# Side-chain swaps in a minibinder against an ABM domain-containing protein

The target was an ABM domain-containing protein from Actinomycetota.

Target sequence: MSVMVILRFRGGADFGGRLQPAVDVLAAKPGFEGADVVQNLDEPDLWALVMRWKDVGSYRRALGGYESKVVVVPLLSEAVDEASAYDFPERVGENIPRAGG

Starting binder sequence: SSPEEQRKELQRLTMRGWRRIIRVAGKNIAKFMKKTGNRASKRQKLRFFKALKKAAKRLARRIGKETGNPAVEEYLMEFVEDFFEGVEREER

Computed backbone of the complex, before any changes:
Amino acid sequence: MSVMVILRFRGGADFGGRLQPAVDVLAAKPGFEGADVVQNLDEPDLWALVMRWKDVGSYRRALGGYESKVVVVPLLSEAVDEASAYDFPERVGENIPRAGG
Amino acid sequence: SSPEEQRKELQRLTMRGWRRIIRVAGKNIAKFMKKTGNRASKRQKLRFFKALKKAAKRLARRIGKETGNPAVEEYLMEFVEDFFEGVEREER
Repeated sequence: MSVMVILRFRGGADFGGRLQPAVDVLAAKPGFEGADVVQNLDEPDLWALVMRWKDVGSYRRALGGYESKVVVVPLLSEAVDEASAYDFPERVGENIPRAGG
Repeated sequence: SSPEEQRKELQRLTMRGWRRIIRVAGKNIAKFMKKTGNRASKRQKLRFFKALKKAAKRLARRIGKETGNPAVEEYLMEFVEDFFEGVEREER
């Protein structure tokens, strides 16, 4: 089972193209399971990057490299400021950055 | 509260803190890239990321104090160390 990361962005018609380089960088990282760049059907200036990752740790580690920091992390700072990581309800509470017990 | 509720609260606080740190880092990196026109030297990059790491550590400590939970600070400090480790390696 994987975690889902859903990031929403406000941007014009070409905004989806700005997300693709970030997707390309992240797709090469351990634990990446897929991504979709999608547009809201009611608000065409609202975009989403929907990603699947093995776990929260793999997503966090993927942001650690230099390429991620210059290509991905600045784009993440443009996202709507809201919680973006989701898991199945029965697994909530197991996504602590460092597995504890 | 139950152990399950405590775990969920810890998760919520650390995820929120992580998001704040990433957002601050991303805004500062964007400013740096714009200011240098993507032409920063290795020395400029190293200096910038060292300063950013220090600022991120201060933010992690502040978040921990705000939550009143020492474990939150600990997790966020570990995140900051991991987050910047790869940059230092690549810029050697």

All structures and outcomes here were computed predictions, untested by experiment.

## Design 1: Phe49Leu

The binder's Phe49, in helix 2, lay against the target's Tyr66 and Lys69. Swapping it for leucine left the binder neither more nor less potent in predicted binding, so the starting design stayed. Leucine reached the same two residues, suggesting that this contact did not require an aromatic ring.

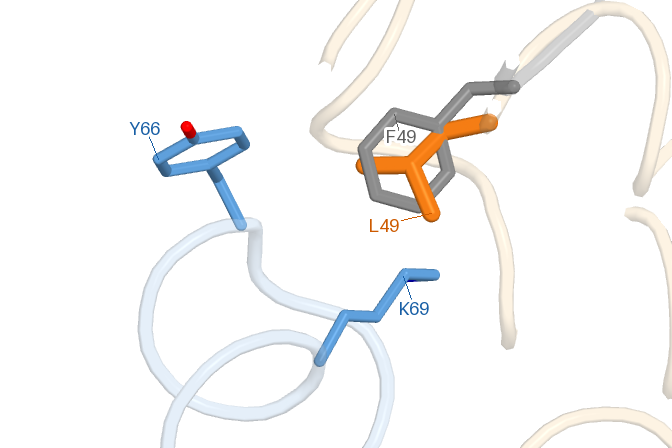
Phe49Leu beside target Tyr66 and Lys69, with the old side chain gray, the new one orange and target residues blue. The close-ups each come from a single predicted structure, whose polar contacts are dashed; a bond that most other predictions lack is treated as absent in the text.

## Design 2: Tyr75Trp

In binder helix 3, Tyr75 rested on the target's loop residues Ile96 and Arg98. The prediction placed Tyr75Trp above the starting design, and the swap was kept. Tryptophan lay against target Ile96 and Pro97, where its broader ring may have covered the nonpolar surface better.

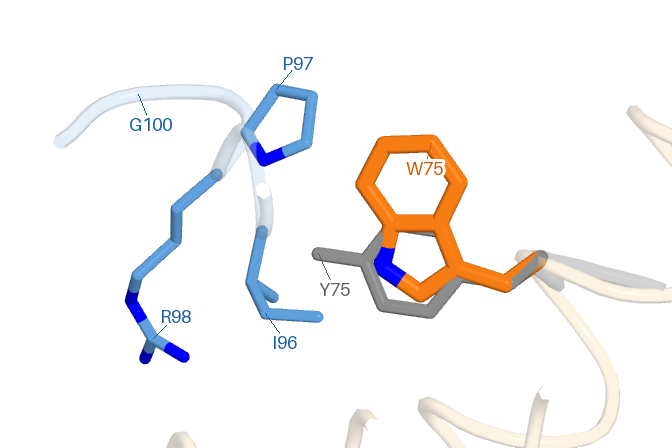
Tyr75Trp beside target Ile96, Pro97 and Arg98.

## Design 3: Lys8Ile/Arg19Ser

In binder helix 1, Lys8 touched target Val92, while Arg19 formed a salt bridge with target Asp81 and leaned on Glu82 and Ala83. With Lys8Ile/Arg19Ser, predicted affinity fell, and the pair was dropped. Isoleucine only grazed the target, and serine made no lasting contact. Losing the salt bridge was a plausible cause, though either swap could have contributed.

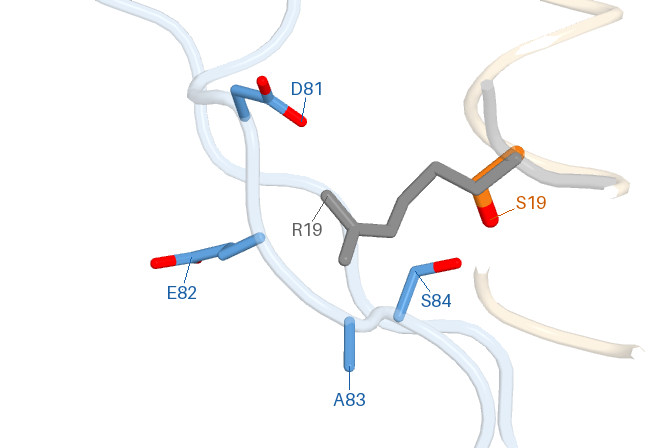
Arg19Ser beside target Asp81, Glu82 and Ala83.

## Design 4: Arg23Lys/Gly26Arg

The binder's Arg23 hydrogen-bonded to the target backbone at Ser77 and Ala79, while its helix 1 neighbor Gly26 skimmed target Val73, Pro74 and Ser77. The computed outcome of Arg23Lys/Gly26Arg was no real change in binding, and neither swap was kept. Lysine traded the backbone bonds for a salt bridge with target Asp81, and the new arginine met target Val73. Gains and losses may have canceled.

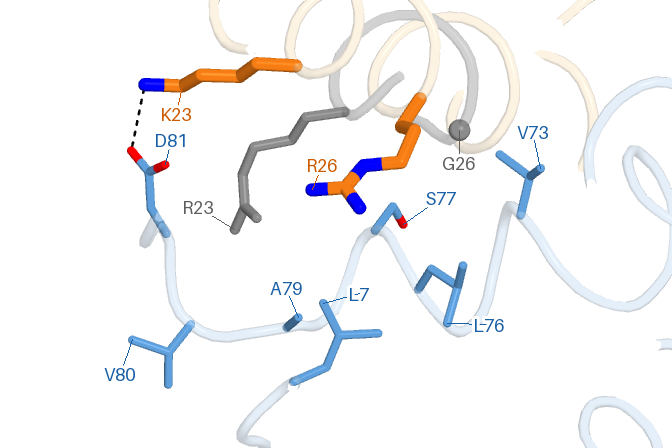
Arg23Lys/Gly26Arg beside target Val73, Ser77, Ala79 and Asp81.

## Design 5: Trp18Tyr/Ile22Leu

On binder helix 1, Trp18 touched target Arg60, and Ile22 touched target Leu76. Trp18Tyr/Ile22Leu rendered the binder less potent in predicted binding and was set aside. Tyrosine still reached Arg60, but leucine only brushed target Leu63 and Val73. Its different branching may have fitted this hydrophobic patch less well, although neither swap was tried alone.

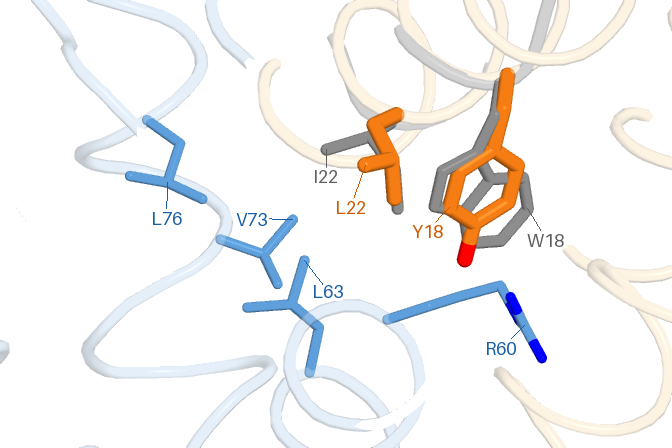
Trp18Tyr/Ile22Leu beside target Arg60, Leu63, Val73 and Leu76.

## Design 6: Phe79Ser

The binder's Phe79, in helix 3, pressed against target Arg60. Phe79Ser was predicted to rank below the best design so far, so phenylalanine stayed. Serine hydrogen-bonded to Arg60, but a small polar group apparently could not replace the broad surface that a ring offers an arginine.

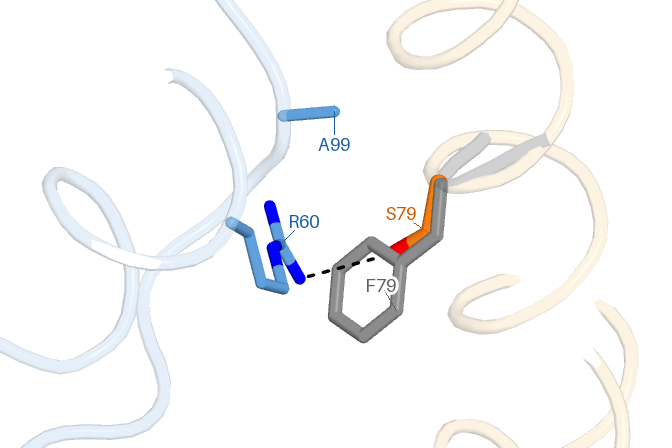
Phe79Ser beside target Arg60 and Ala99.

## Design 7: Arg19Tyr

The binder's Arg19 paired with target Asp81 and lay along Glu82 and Ala83. With Arg19Tyr, modelled affinity fell, and arginine was retained. Tyrosine hydrogen-bonded to the target backbone at Ala85 but gave up the salt bridge. As with the earlier serine, this acidic loop seemed to prefer a positive partner.

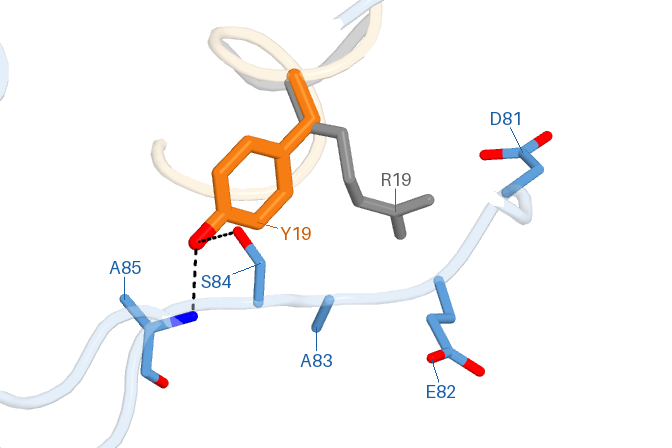
Arg19Tyr beside target Asp81, Glu82, Ala83 and Ala85.

## Design 8: Trp18Asn/Asp82Glu

Two binder residues shared target Arg60: Trp18 rested against it, and Asp82, in helix 3, formed a salt bridge with it. The predicted outcome of Trp18Asn/Asp82Glu was essentially unchanged binding, and the pair was not adopted. Asparagine scarcely reached Arg60, while the longer glutamate bridged to both Arg60 and neighboring Arg61, perhaps making up for the missing ring.

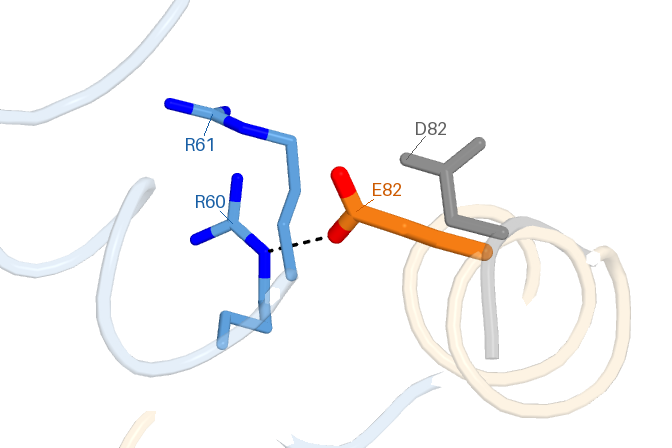
Asp82Glu beside target Arg60 and Arg61.

## Design 9: Arg19Tyr/Phe84Thr

The binder's Arg19 held its salt bridge to target Asp81, and Phe84, in helix 3, touched target Lys69. Arg19Tyr/Phe84Thr made for a less potent binder in the prediction and was discarded. Tyrosine bonded to the target backbone at Val80 and Glu82, while threonine hardly met Lys69. Arg19Tyr had already done harm alone, so threonine's share remained unclear.

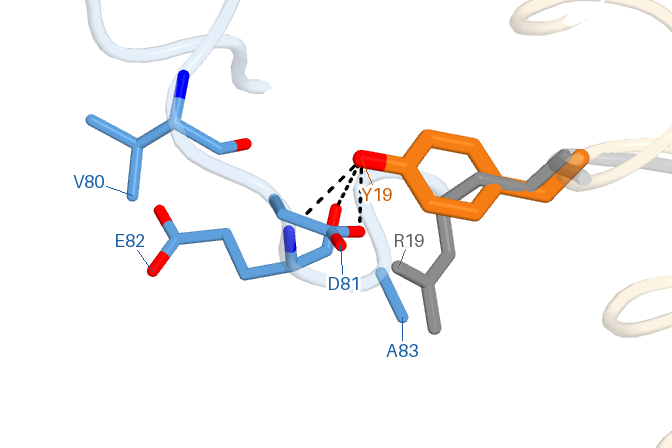
Arg19Tyr beside target Val80, Asp81 and Glu82.

## Design 10: Gln11Glu/Arg23Lys

Both of these binder helix 1 residues hydrogen-bonded to the target backbone, Gln11 at Gly93 and Arg23 at Ser77 and Ala79. The prediction put Gln11Glu/Arg23Lys level with the best design so far, which stayed in place. Glutamate bonded to target Gly93, Glu94 and Asn95, while lysine touched Ser77 without arginine's hydrogen bonds. A gain on one side may have offset a loss on the other.

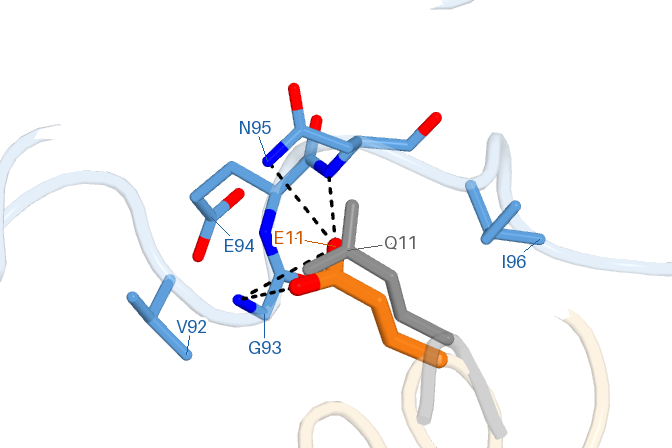
Gln11Glu beside target Gly93, Glu94, Asn95 and Ile96.

## Design 11: Trp18Asp/Gly37Asn

The binder's Trp18 lay against target Arg60, whereas Gly37, in a binder loop, had no regular partner on the target. With Trp18Asp/Gly37Asn, predicted affinity rose, and both swaps were carried forward. Aspartate formed a salt bridge with Arg60, while binder Asp82 gave up its own and touched target Arg61. Asn37 made no lasting contact, so the new charge pair was the likelier explanation, though an effect on the loop could not be excluded.

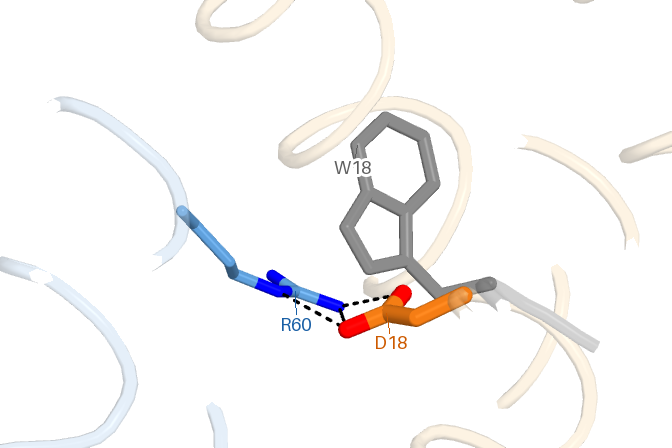
Trp18Asp beside target Arg60.

## Design 12: Lys45Phe/Glu91Leu

The binder's Lys45, in helix 2, and Glu91, in helix 4, both touched target Tyr66, with the lysine also hydrogen-bonding to it. The predicted outcome of Lys45Phe/Glu91Leu was a large loss of binding, and the pair was rejected. No reliable bound structure emerged, leaving the new contacts unknown. Phenylalanine's side chain could not have supplied that hydrogen bond, which may have mattered.

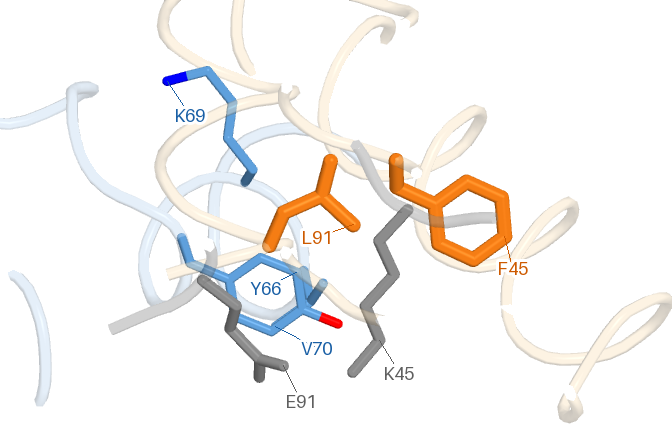
Lys45Phe/Glu91Leu laid onto the earlier design's pose, beside target Tyr66, Lys69 and Val70.

## Design 13: Trp75Glu/Glu91Leu

The binder's Trp75 covered target Ile96 and Pro97 and bonded through its backbone to target Arg60, while binder Glu91 touched target Tyr66. Trp75Glu/Glu91Leu rendered the binder more potent in predicted binding, and both swaps were kept. Glu75 preserved the backbone bond and added a salt bridge to Arg60, and leucine gave Tyr66 a nonpolar neighbor. Either could have helped. Leucine's acceptance here also pointed to Lys45Phe as the likelier problem in design 12.

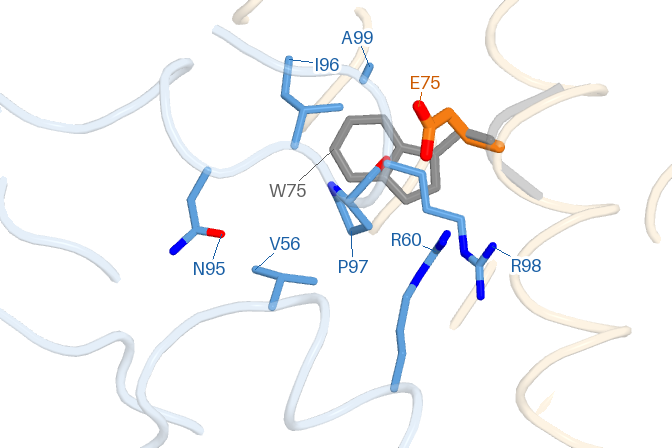
Trp75Glu beside target Arg60, Ile96 and Pro97.

## Design 14: Glu75Leu/Leu76Ala

The binder's Glu75 now paired with target Arg60, which binder Leu76 only grazed. The prediction placed Glu75Leu/Leu76Ala far below the best design so far, and it was dropped. The binder could not be positioned with confidence. Removing the negative charge may have been costly, and shrinking Leu76 might also have loosened the binder's own fold.

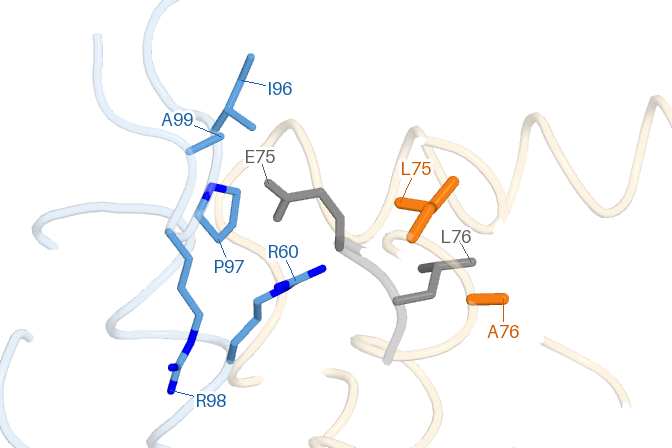
Glu75Leu/Leu76Ala laid onto the earlier design's pose, beside target Arg60, Ile96 and Pro97.

## Design 15: Lys8Val/Glu75Leu

The binder's Lys8 rested on target Val92, and Glu75 bridged to target Arg60. With Lys8Val/Glu75Leu, computed affinity fell sharply, and neither swap was kept. Again there was no trustworthy complex to inspect. Two large losses sharing Glu75Leu cast suspicion on that swap, although it was never tried alone.

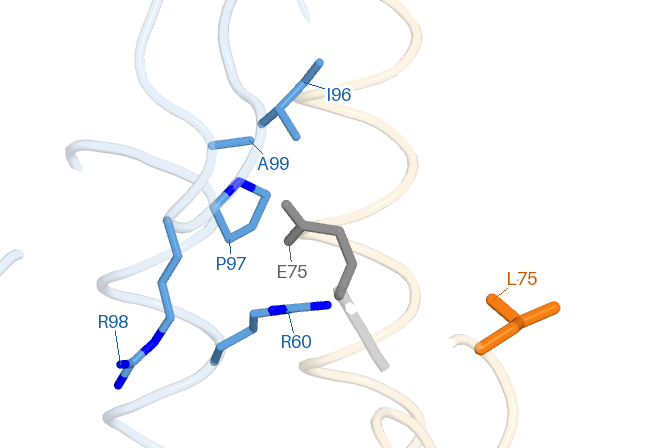
Glu75Leu laid onto the earlier design's pose, beside target Arg60, Ile96 and Pro97.

## Design 16: Ala51Ser/Asp82Glu

Ala51, in binder helix 2, had no consistent contact with the target, and binder Asp82 touched target Arg61. The modelled outcome of Ala51Ser/Asp82Glu was no real change in binding, so the best design so far stood. Serine likewise found no partner, while glutamate formed a salt bridge with Arg61. Surface charge pairs compete with water, which may explain the lack of benefit.

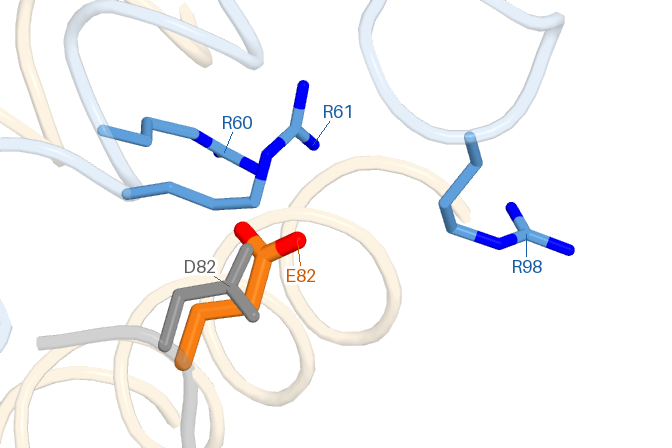
Asp82Glu beside target Arg60, Arg61 and Arg98.

## Design 17: Glu88Asp

Glu88, in binder helix 4, made no persistent contact with the target. Glu88Asp rendered the binder far less potent in predicted binding and was discarded. No dependable bound structure resulted, and the contacts did not explain the loss. Aspartate favors helices less than glutamate does, so it might have unsettled helix 4.

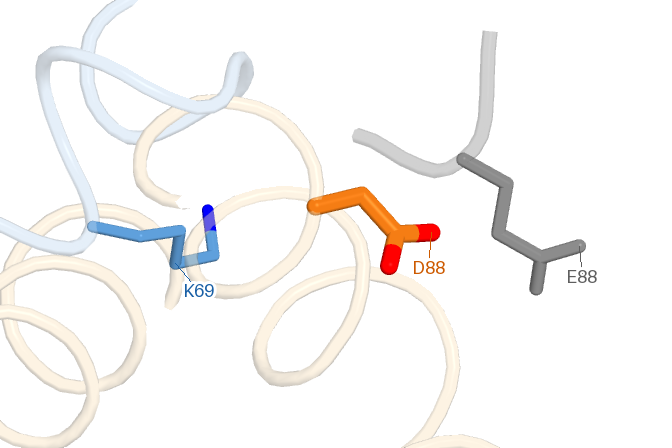
Glu88Asp laid onto the earlier design's pose, beside target Lys69.

## Design 18: Asp18Phe/Asp82Glu

The binder's Asp18 formed a salt bridge with target Arg60, and Asp82 leaned on target Arg61. The prediction ranked Asp18Phe/Asp82Glu level with the best design so far, and the pair was not adopted. Phenylalanine lay against target Arg60 and Pro97, while Glu82 took over the salt bridge. Arg60 seemed able to accept an acidic partner from either position.

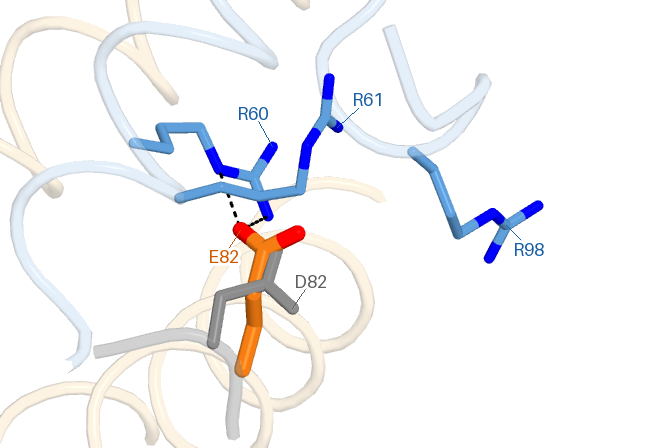
Asp82Glu beside target Arg60, Arg61 and Arg98.

## The best design and what the predictions favored

Design 13 was the best overall, with predicted binding far better than the start. It differed from the starting binder by Trp18Asp/Gly37Asn/Tyr75Glu/Glu91Leu.

Final binder sequence: SSPEEQRKELQRLTMRGDRRIIRVAGKNIAKFMKKTNNRASKRQKLRFFKALKKAAKRLARRIGKETGNPAVEEELMEFVEDFFEGVERELR

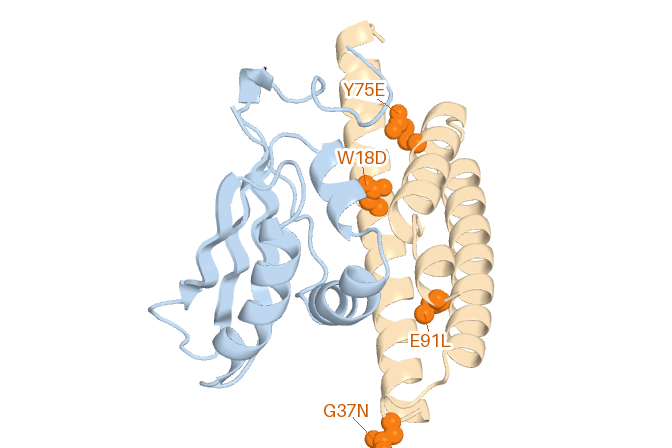
The final complex, with the target pale blue, the binder pale orange and side chains that differ from the start as orange spheres.

The predictions favored surrounding the target's Arg60 with acidic side chains and an aromatic ring, supplied by the binder's Asp18, Glu75 and Phe79. Position 18 was flexible, accepting asparagine or phenylalanine alongside Glu82. The target's Asp81 called for the opposite charge, above all from binder Arg19, while position 23 tolerated lysine in paired swaps.

Along the target's helical surface, the favored side chains were mostly hydrophobic. Binder Ile22 met target Leu63 and Leu76, and binder Phe83 and Phe84 met target Lys69. Target Tyr66 was served by phenylalanine or leucine at binder position 49, by Leu91 and by a hydrogen bond from Lys45.

The predictions argued directly against the binder swaps Arg19Tyr, Phe79Ser and Glu88Asp, the last despite its lack of a lasting target contact. Paired swaps also warned against Glu75Leu and Lys45Phe and, less clearly, Ile22Leu. New hydrogen bonds were a poor trade when they cost the binder its charge at position 19 or its ring at position 79.